User: How can a small protein grip a surface that sets greasy helical side chains beside polar amides and a cluster of acids? My target is the UPF0122 protein CJ205_06865 from Dolosicoccus paucivorans.

Target: MKDSEVASVSLEKMVRLNQLYSFYASLLTDRQREIFRMYYAEDFSLGEIAETIGISRQGVRDSLKRSEEALEHYETHLQLSKRRSRRQMILSDMEDLITDDSPLYPLIKQLHQMDVE

Starting 71-residue minibinder: SDYFSEEQREQLKAEFKEQLQILEDNKDNPRAQKQARKRRKFLEMFEKGELSASAFEPLLNSSKMAVDALQ

A model of the two together, with the target as the first chain:
């Protein structure tokens, strides 16, 4: 059965897709988000999703592939995930240069909070 | 290399373990058991330092979705 081919995603790819989804989920359609959640978060099989949604197994597979490609496309052009990673490194470096009573400390904390909201 | 305090890292780990336990306790649900196995691997990667806190945090949200779907 072909549904296991999409399900054989490495753990590294799953980590990356969850990171991209956290940034770009709102740019996917409602249908794409629903299918993505069922497959990657809830571990429904392609067949189970197809039954629930009322489309073919190939339609589910195509939706997942389009969502994956869209997430990567958005990251290629917007780089929100890469830039957040870079900001976290910069904030860590800044914290190492100051003391806990620096007037900069609360500002560094605020910047971090923006990245984790 | 990311900006997460040790306290924040322990909180992420504790919340993740809570979600994982709910999945593992759902012994008669094969999907919950499959999710538990996958999430245990993510937790092990985080504990070994193979996964940063900023990469681990979105996986916690995904785990909450999985648990919510059991309700």
């Amino acid at each position: 059965m072909k549904d296991s081919e999409v399900a054989s995603v490495s753990l590294e790819k799953m980590v990356r897709l969850n990171q991209l989804y956290s940034f770009y989920a709102s740019l996917l359609t409602d249908r794409q988000r629903e299918i993505f959640r069922m497959y990657y978060a809830e571990d429904f099989s392609l067949g189970e999703i197809a039954e629930t949604i009322g489309i073919s197994r190939q339609g589910v597979r195509d939706s997942l592939k389009r969502s994956e490609e869209a997430l990567e496309h958005y990251e290629t052009h917007l780089q929100l995930s890469k830039r957040r990673s870079r900001r976290q490194m910069i904030l860590s470096d800044m914290e190492d240069l100051i003391t806990d009573d620096s007037p900069l400390y609360p500002l560094i904390k605020q910047l971090h909070q923006m990245d984790v909201e | 290399s990311d900006y997460f305090s040790e306290e924040q890292r322990e909180q992420l780990k504790a919340e993740f373990k809570e979600q994982l336990q709910i999945l593992e306790d759902n012994k008669d649900n094969p999907r919950a058991q499959k999710q538990a196995r996958k999430r245990r691997k993510f937790l092990e990667m985080f504990e070994k330092g193979e996964l940063s806190a900023s990469a681990f945090e979105p996986l916690l949200n995904s785990s909450k979705m999985a648990v919510d779907a059991l309700q």

Reply: It has to cover nonpolar surface while compensating polar groups for the water they lose. All structures and binding outcomes here are computed predictions, with no experimental measurement behind them. Each step is compared with the parent sequence, meaning the best design so far.

User: What does S62T do in the binder's third helix?

Reply: S62T is predicted to leave binding about the same. Serine only grazes target N18, Y40 and A41, while threonine hydrogen-bonds to N18 and rests against A41. The closer contact brings no evident benefit, so S62 stays.

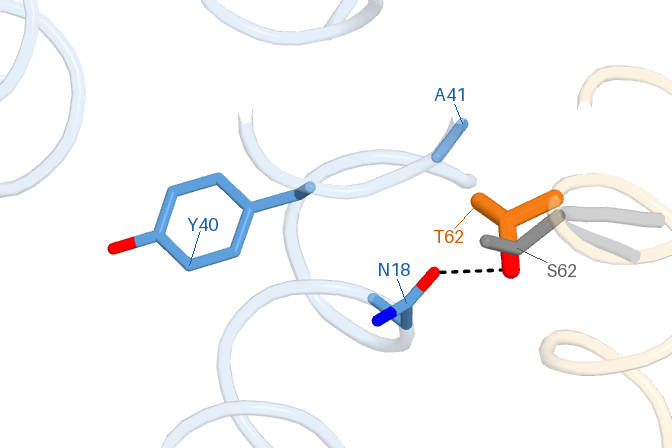
S62T beside target N18, Y40 and A41, with the old side chain gray, the new one orange and target residues blue. Dashes in these pictures mark polar contacts in a single prediction; the description keeps to bonds found in a majority of the models.

User: And E57P/A69H, in the same helix?

Reply: E57P/A69H is expected to reduce affinity. H69 adds a hydrogen bond to target R37, but P57 gives up the salt bridge to target R84. That loss may outweigh the gain, though the edits are not tested separately.

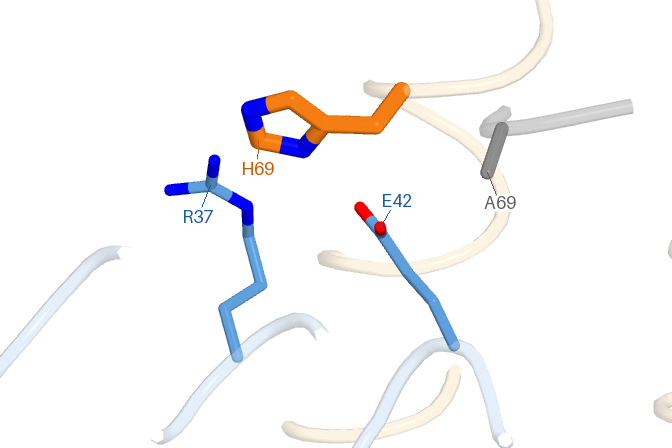
A69H with target R37 and E42.

User: What about R31S/R39P in the second helix?

Reply: R31S/R39P is predicted to weaken binding greatly. In the parent sequence, R31 pairs with target E48, and R39 hydrogen-bonds to the backbone of target A41. The variant cannot be placed reliably, plausibly because it removes positive charges facing an acidic patch and puts proline inside a helix.

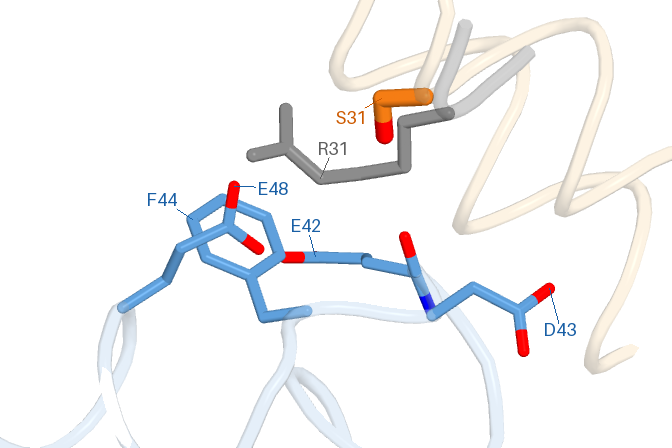
R31S laid onto the earlier pose, near target E42, D43, F44 and E48.

User: And R31Y alone?

Reply: A large drop in affinity is expected from R31Y, with no dependable bound arrangement. Arginine lies along target E42, D43 and F44 while reaching E48. Tyrosine offers bulk but cannot form that salt bridge, suggesting that charge and reach matter here.

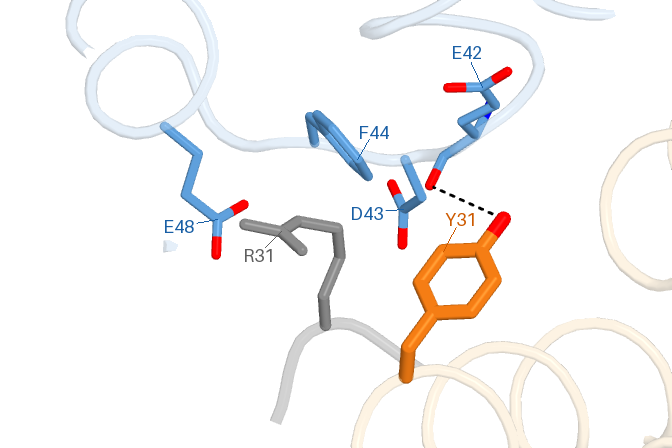
R31Y with target E42, D43, F44 and E48.

User: How does Y3S/F42V fare?

Reply: Y3S/F42V is predicted to weaken binding. The binder's loop residue Y3 meets a broad patch including target L91, E95 and H112, whereas serine meets only M89. In the second helix, F42 covers target L11, M14 and V15, while valine reaches only L11. Either loss of buried surface could be responsible.

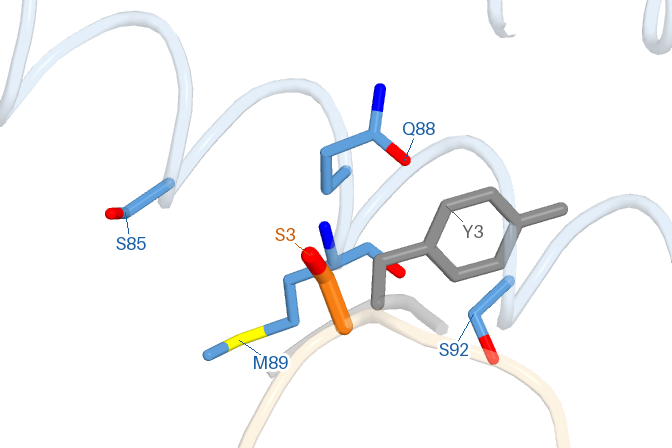
Y3S near target Q88, M89 and S92, with the old binder laid onto the new pose.

User: What happens with F42L/A66P?

Reply: F42L/A66P is expected to reduce affinity sharply, and the binder's placement becomes uncertain. Leucine replaces the ring on the target's nonpolar patch. A66 only brushes target A41 and E42, but proline lacks a backbone amide hydrogen and may distort the third helix.

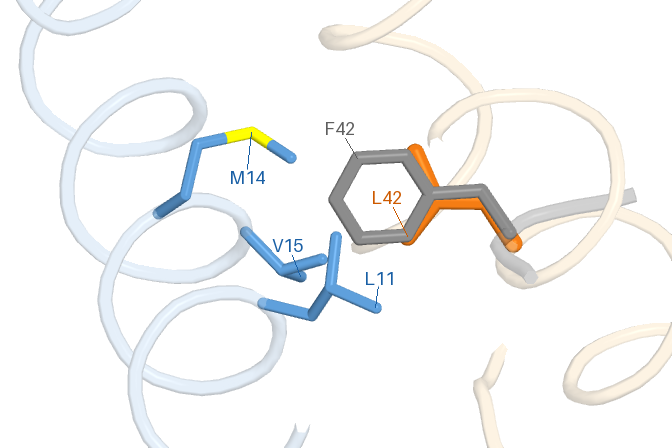
F42L with target L11, M14 and V15.

User: And Q35I/K38R, in the second helix?

Reply: Q35I/K38R is predicted to strengthen binding, and both edits enter the parent sequence. I35 loses glutamine's hydrogen bonds to the target backbone but still lies against target E42 and D43. R38 keeps lysine's contact with target M14 and salt bridge to D43, while binder R39 takes over the bond to the backbone of target Y40. Isoleucine may be cheaper to bury, or arginine may pair better with the acid; the step cannot distinguish these.

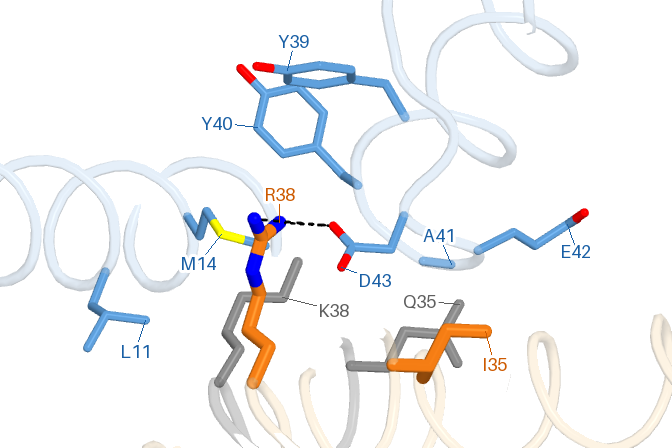
Q35I and K38R with target M14, Y40, A41, E42 and D43.

User: What does A66R do?

Reply: Binding is predicted to weaken greatly with A66R. Arginine turns a marginal contact into a salt bridge with target E42, while binder R39 loses its bond to target Y40 and binder Y3 leaves target L91 and I108. The long side chain may shift the whole binder, but these contacts do not readily explain so large an effect.

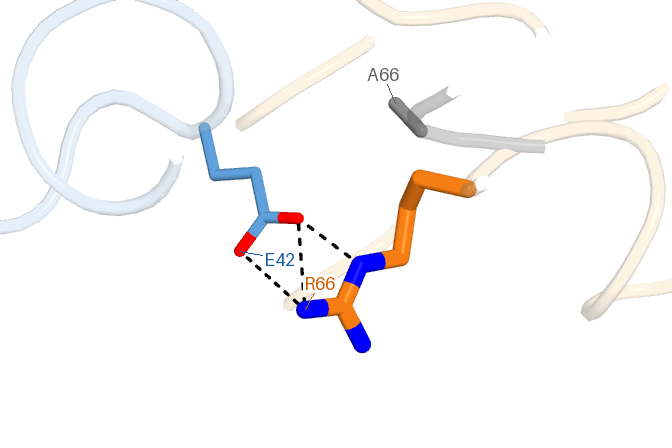
A66R beside target E42, with the old binder laid onto the new pose.

User: How about R31L/S62Y?

Reply: R31L/S62Y is expected to reduce affinity severely, leaving no trustworthy complex. Leucine cannot keep the salt bridge to target E48, and tyrosine may crowd the space that serine occupies near target N18, Y40 and A41.

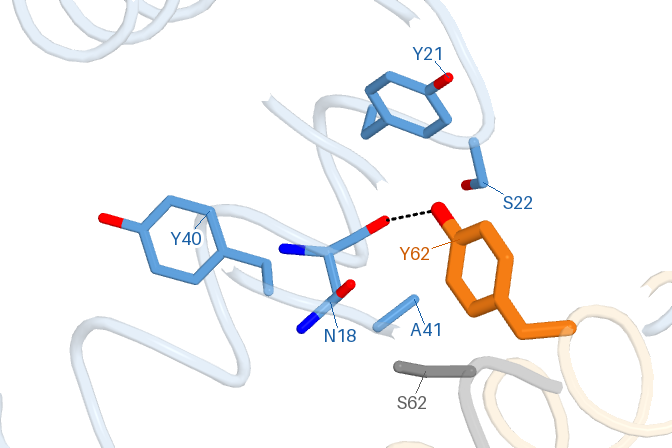
S62Y with target N18, Y21, Y40 and A41.

User: And Y3N/L59Y?

Reply: Y3N/L59Y is predicted to weaken binding greatly, and the new contacts cannot be assigned. Asparagine removes the loop's ring from around target L91 and H112. L59, in the third helix, sits against target V15 and N18, where tyrosine may be too large.

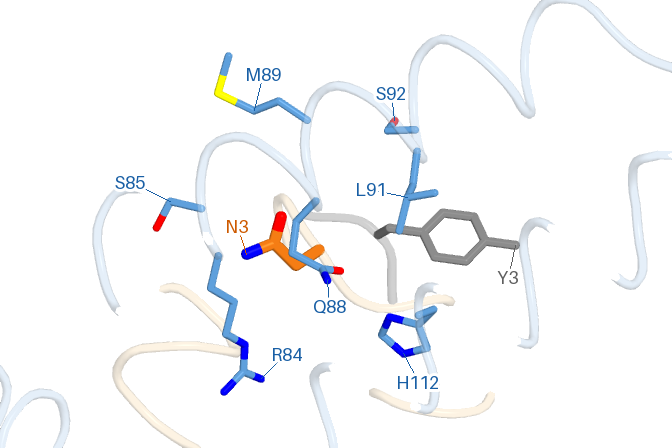
Y3N laid onto the earlier pose, near target Q88, L91, S92 and H112.

User: What comes of R31Y/I35F?

Reply: Affinity is expected to fall steeply with R31Y/I35F, and no reliable docking emerges. Tyrosine again removes the partner of target E48, while phenylalanine adds bulk where I35 meets target E42 and D43. R31Y is already very damaging alone, so this says little about I35F.

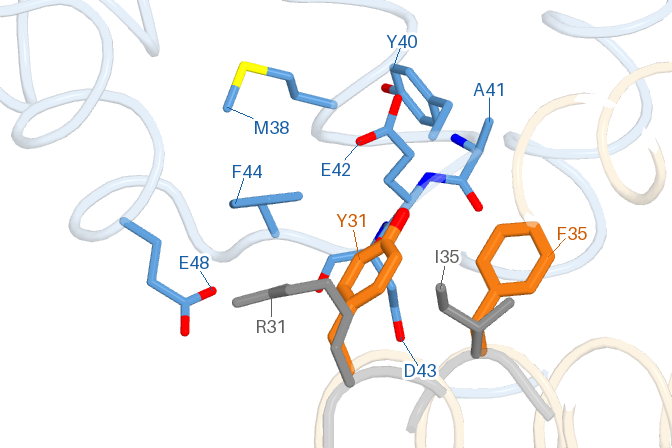
R31Y and I35F laid onto the earlier pose, near target E42, D43, F44 and E48.

User: What about S62N/S63A?

Reply: S62N/S63A is expected to enhance affinity, and both edits are carried forward. Where serine makes only glancing contact, N62 hydrogen-bonds to target N18 and the backbone of Y40. Binder R39 also gains a salt bridge to target D43, though binder Y3 loses target E95.

The amide's bridging may explain the difference from threonine, which bonds only to N18. Binder position 63 has no lasting target contact before or after, but alanine could stabilize the helix, so neither edit earns sole credit.

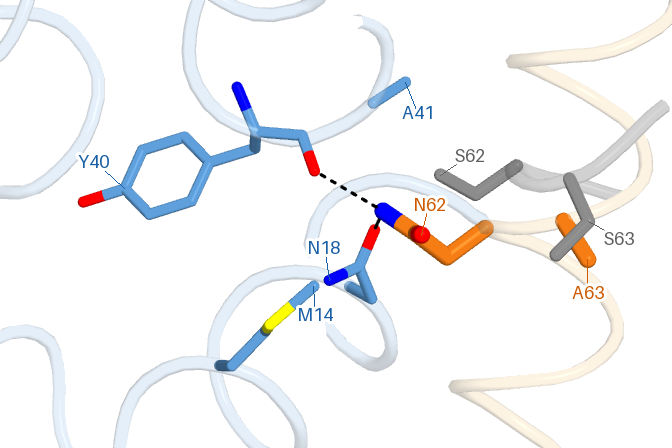
S62N and S63A with target M14, N18, Y40 and A41.

User: And S54L/M65Q, in the third helix?

Reply: S54L/M65Q is predicted to weaken binding. S54 skims target Q19, whereas leucine settles against R84, S85 and Q88. Meanwhile, glutamine hardly reaches target Y21, R37 and A41, where M65 nestles. Losing methionine's nonpolar fit may cost more than leucine adds.

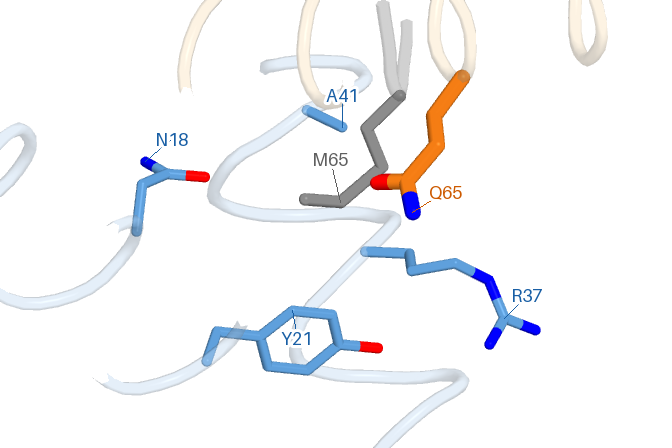
M65Q with target N18, Y21, R37 and A41.

User: How does L51R/A66G turn out?

Reply: L51R/A66G is expected to reduce affinity greatly, with no well-defined binding position. In the parent sequence, loop residue L51 touches target L11 and A66 touches target A41. A charge probably suits the nonpolar patch poorly, and glycine may loosen the helix.

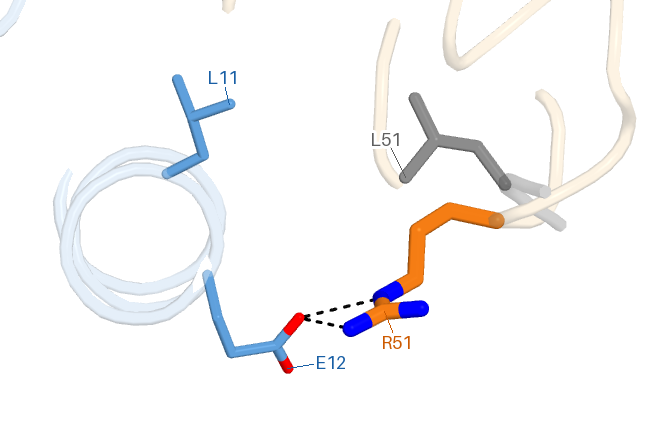
L51R with target L11 and E12.

User: And K34V/I35Y, in the second helix?

Reply: Much weaker binding is predicted for K34V/I35Y. Y35 keeps isoleucine's neighbors and adds a hydrogen bond to the backbone of target E42. However, valine loses lysine's bond to the backbone of target D43, and binder R31 loses its own bond there. The hold on this target loop probably suffers.

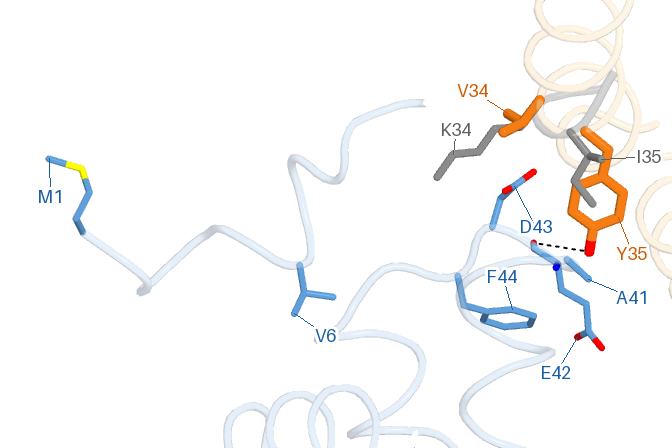
K34V and I35Y with target A41, E42, D43 and F44.

User: What does P58V do?

Reply: P58V is predicted to strengthen binding and joins the parent sequence. Both residues contact target V15, N18 and Q19, so the contacts do not explain the gain. Valine may fill the space better or let the third helix adopt a more suitable shape.

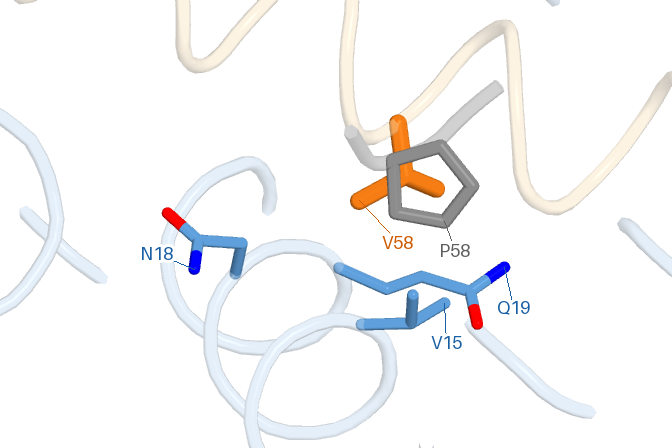
P58V with target V15, N18 and Q19.

User: What about F42H/L59Q?

Reply: F42H/L59Q is expected to reduce affinity drastically, leaving the bound geometry unresolved. Binder F42 and L59 together cover target L11, M14 and V15. Polar replacements would probably shed water there without finding hydrogen-bond partners.

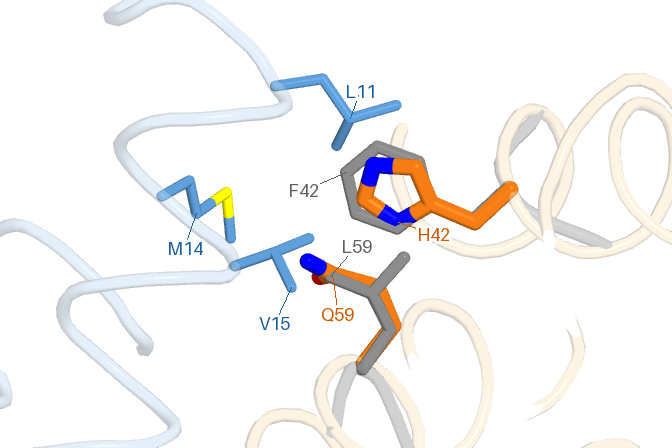
F42H and L59Q laid onto the earlier pose, near target L11, M14 and V15.

User: And V58Y?

Reply: V58Y is predicted to weaken binding, so valine stays. Tyrosine keeps target Q19 and hydrogen-bonds to target R84, but loses V15 and N18. A compact fit against that target helix seems worth more than the new bond.

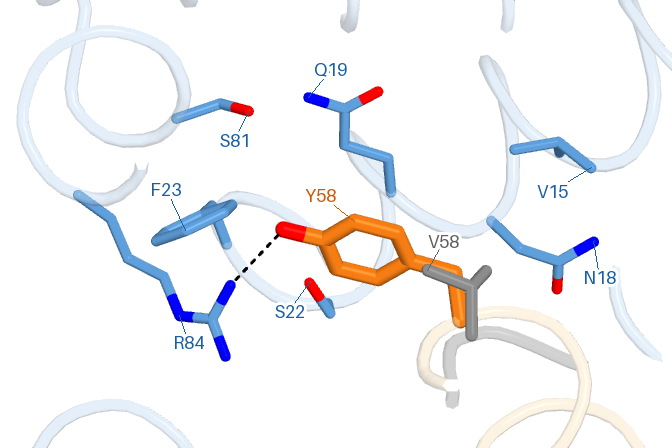
V58Y with target V15, N18, Q19 and R84.

User: Which design is best overall?

Reply: The one carrying Q35I/K38R/P58V/S62N/S63A, which has a confidently modelled interface and is predicted to bind far better than the start.

Final sequence: SDYFSEEQREQLKAEFKEQLQILEDNKDNPRAQKIARRRRKFLEMFEKGELSASAFEVLLNNAKMAVDALQ

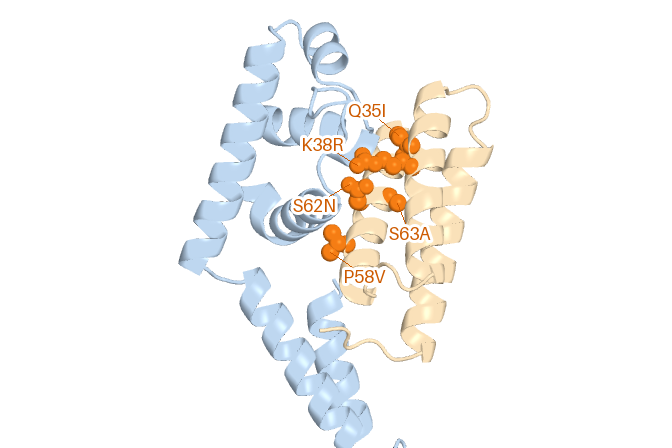
The final complex, with the target pale blue, the binder pale orange and side chains that differ from the start as orange spheres.

User: So what does this target want from a binder?

Reply: At the target's acidic patch, the predictions favor long, positive side chains: binder R31 pairs with target E48, binder R38 and R39 pair with target D43, and binder K34 bonds to that residue's backbone, with binder I35 alongside. Over target L11, M14 and V15, they favor nonpolar cover from binder F42, M45, L51 and L59, plus a compact V58. In between, they favor a bridging amide at binder position 62, methionine at 65 and alanine at 66, while binder E57 pairs with target R84 at the edge. The evidence is most direct for binder positions 31, 58 and 66; the rest relies on paired edits or contacts alone.

The predictions argue against removing the charge at binder position 31, shrinking the nonpolar cover or making it polar, adding bulk at 58 or 66, and introducing proline or glycine into the contacting helices. They also disfavor a new hydrogen bond or salt bridge that comes at the expense of the existing fit.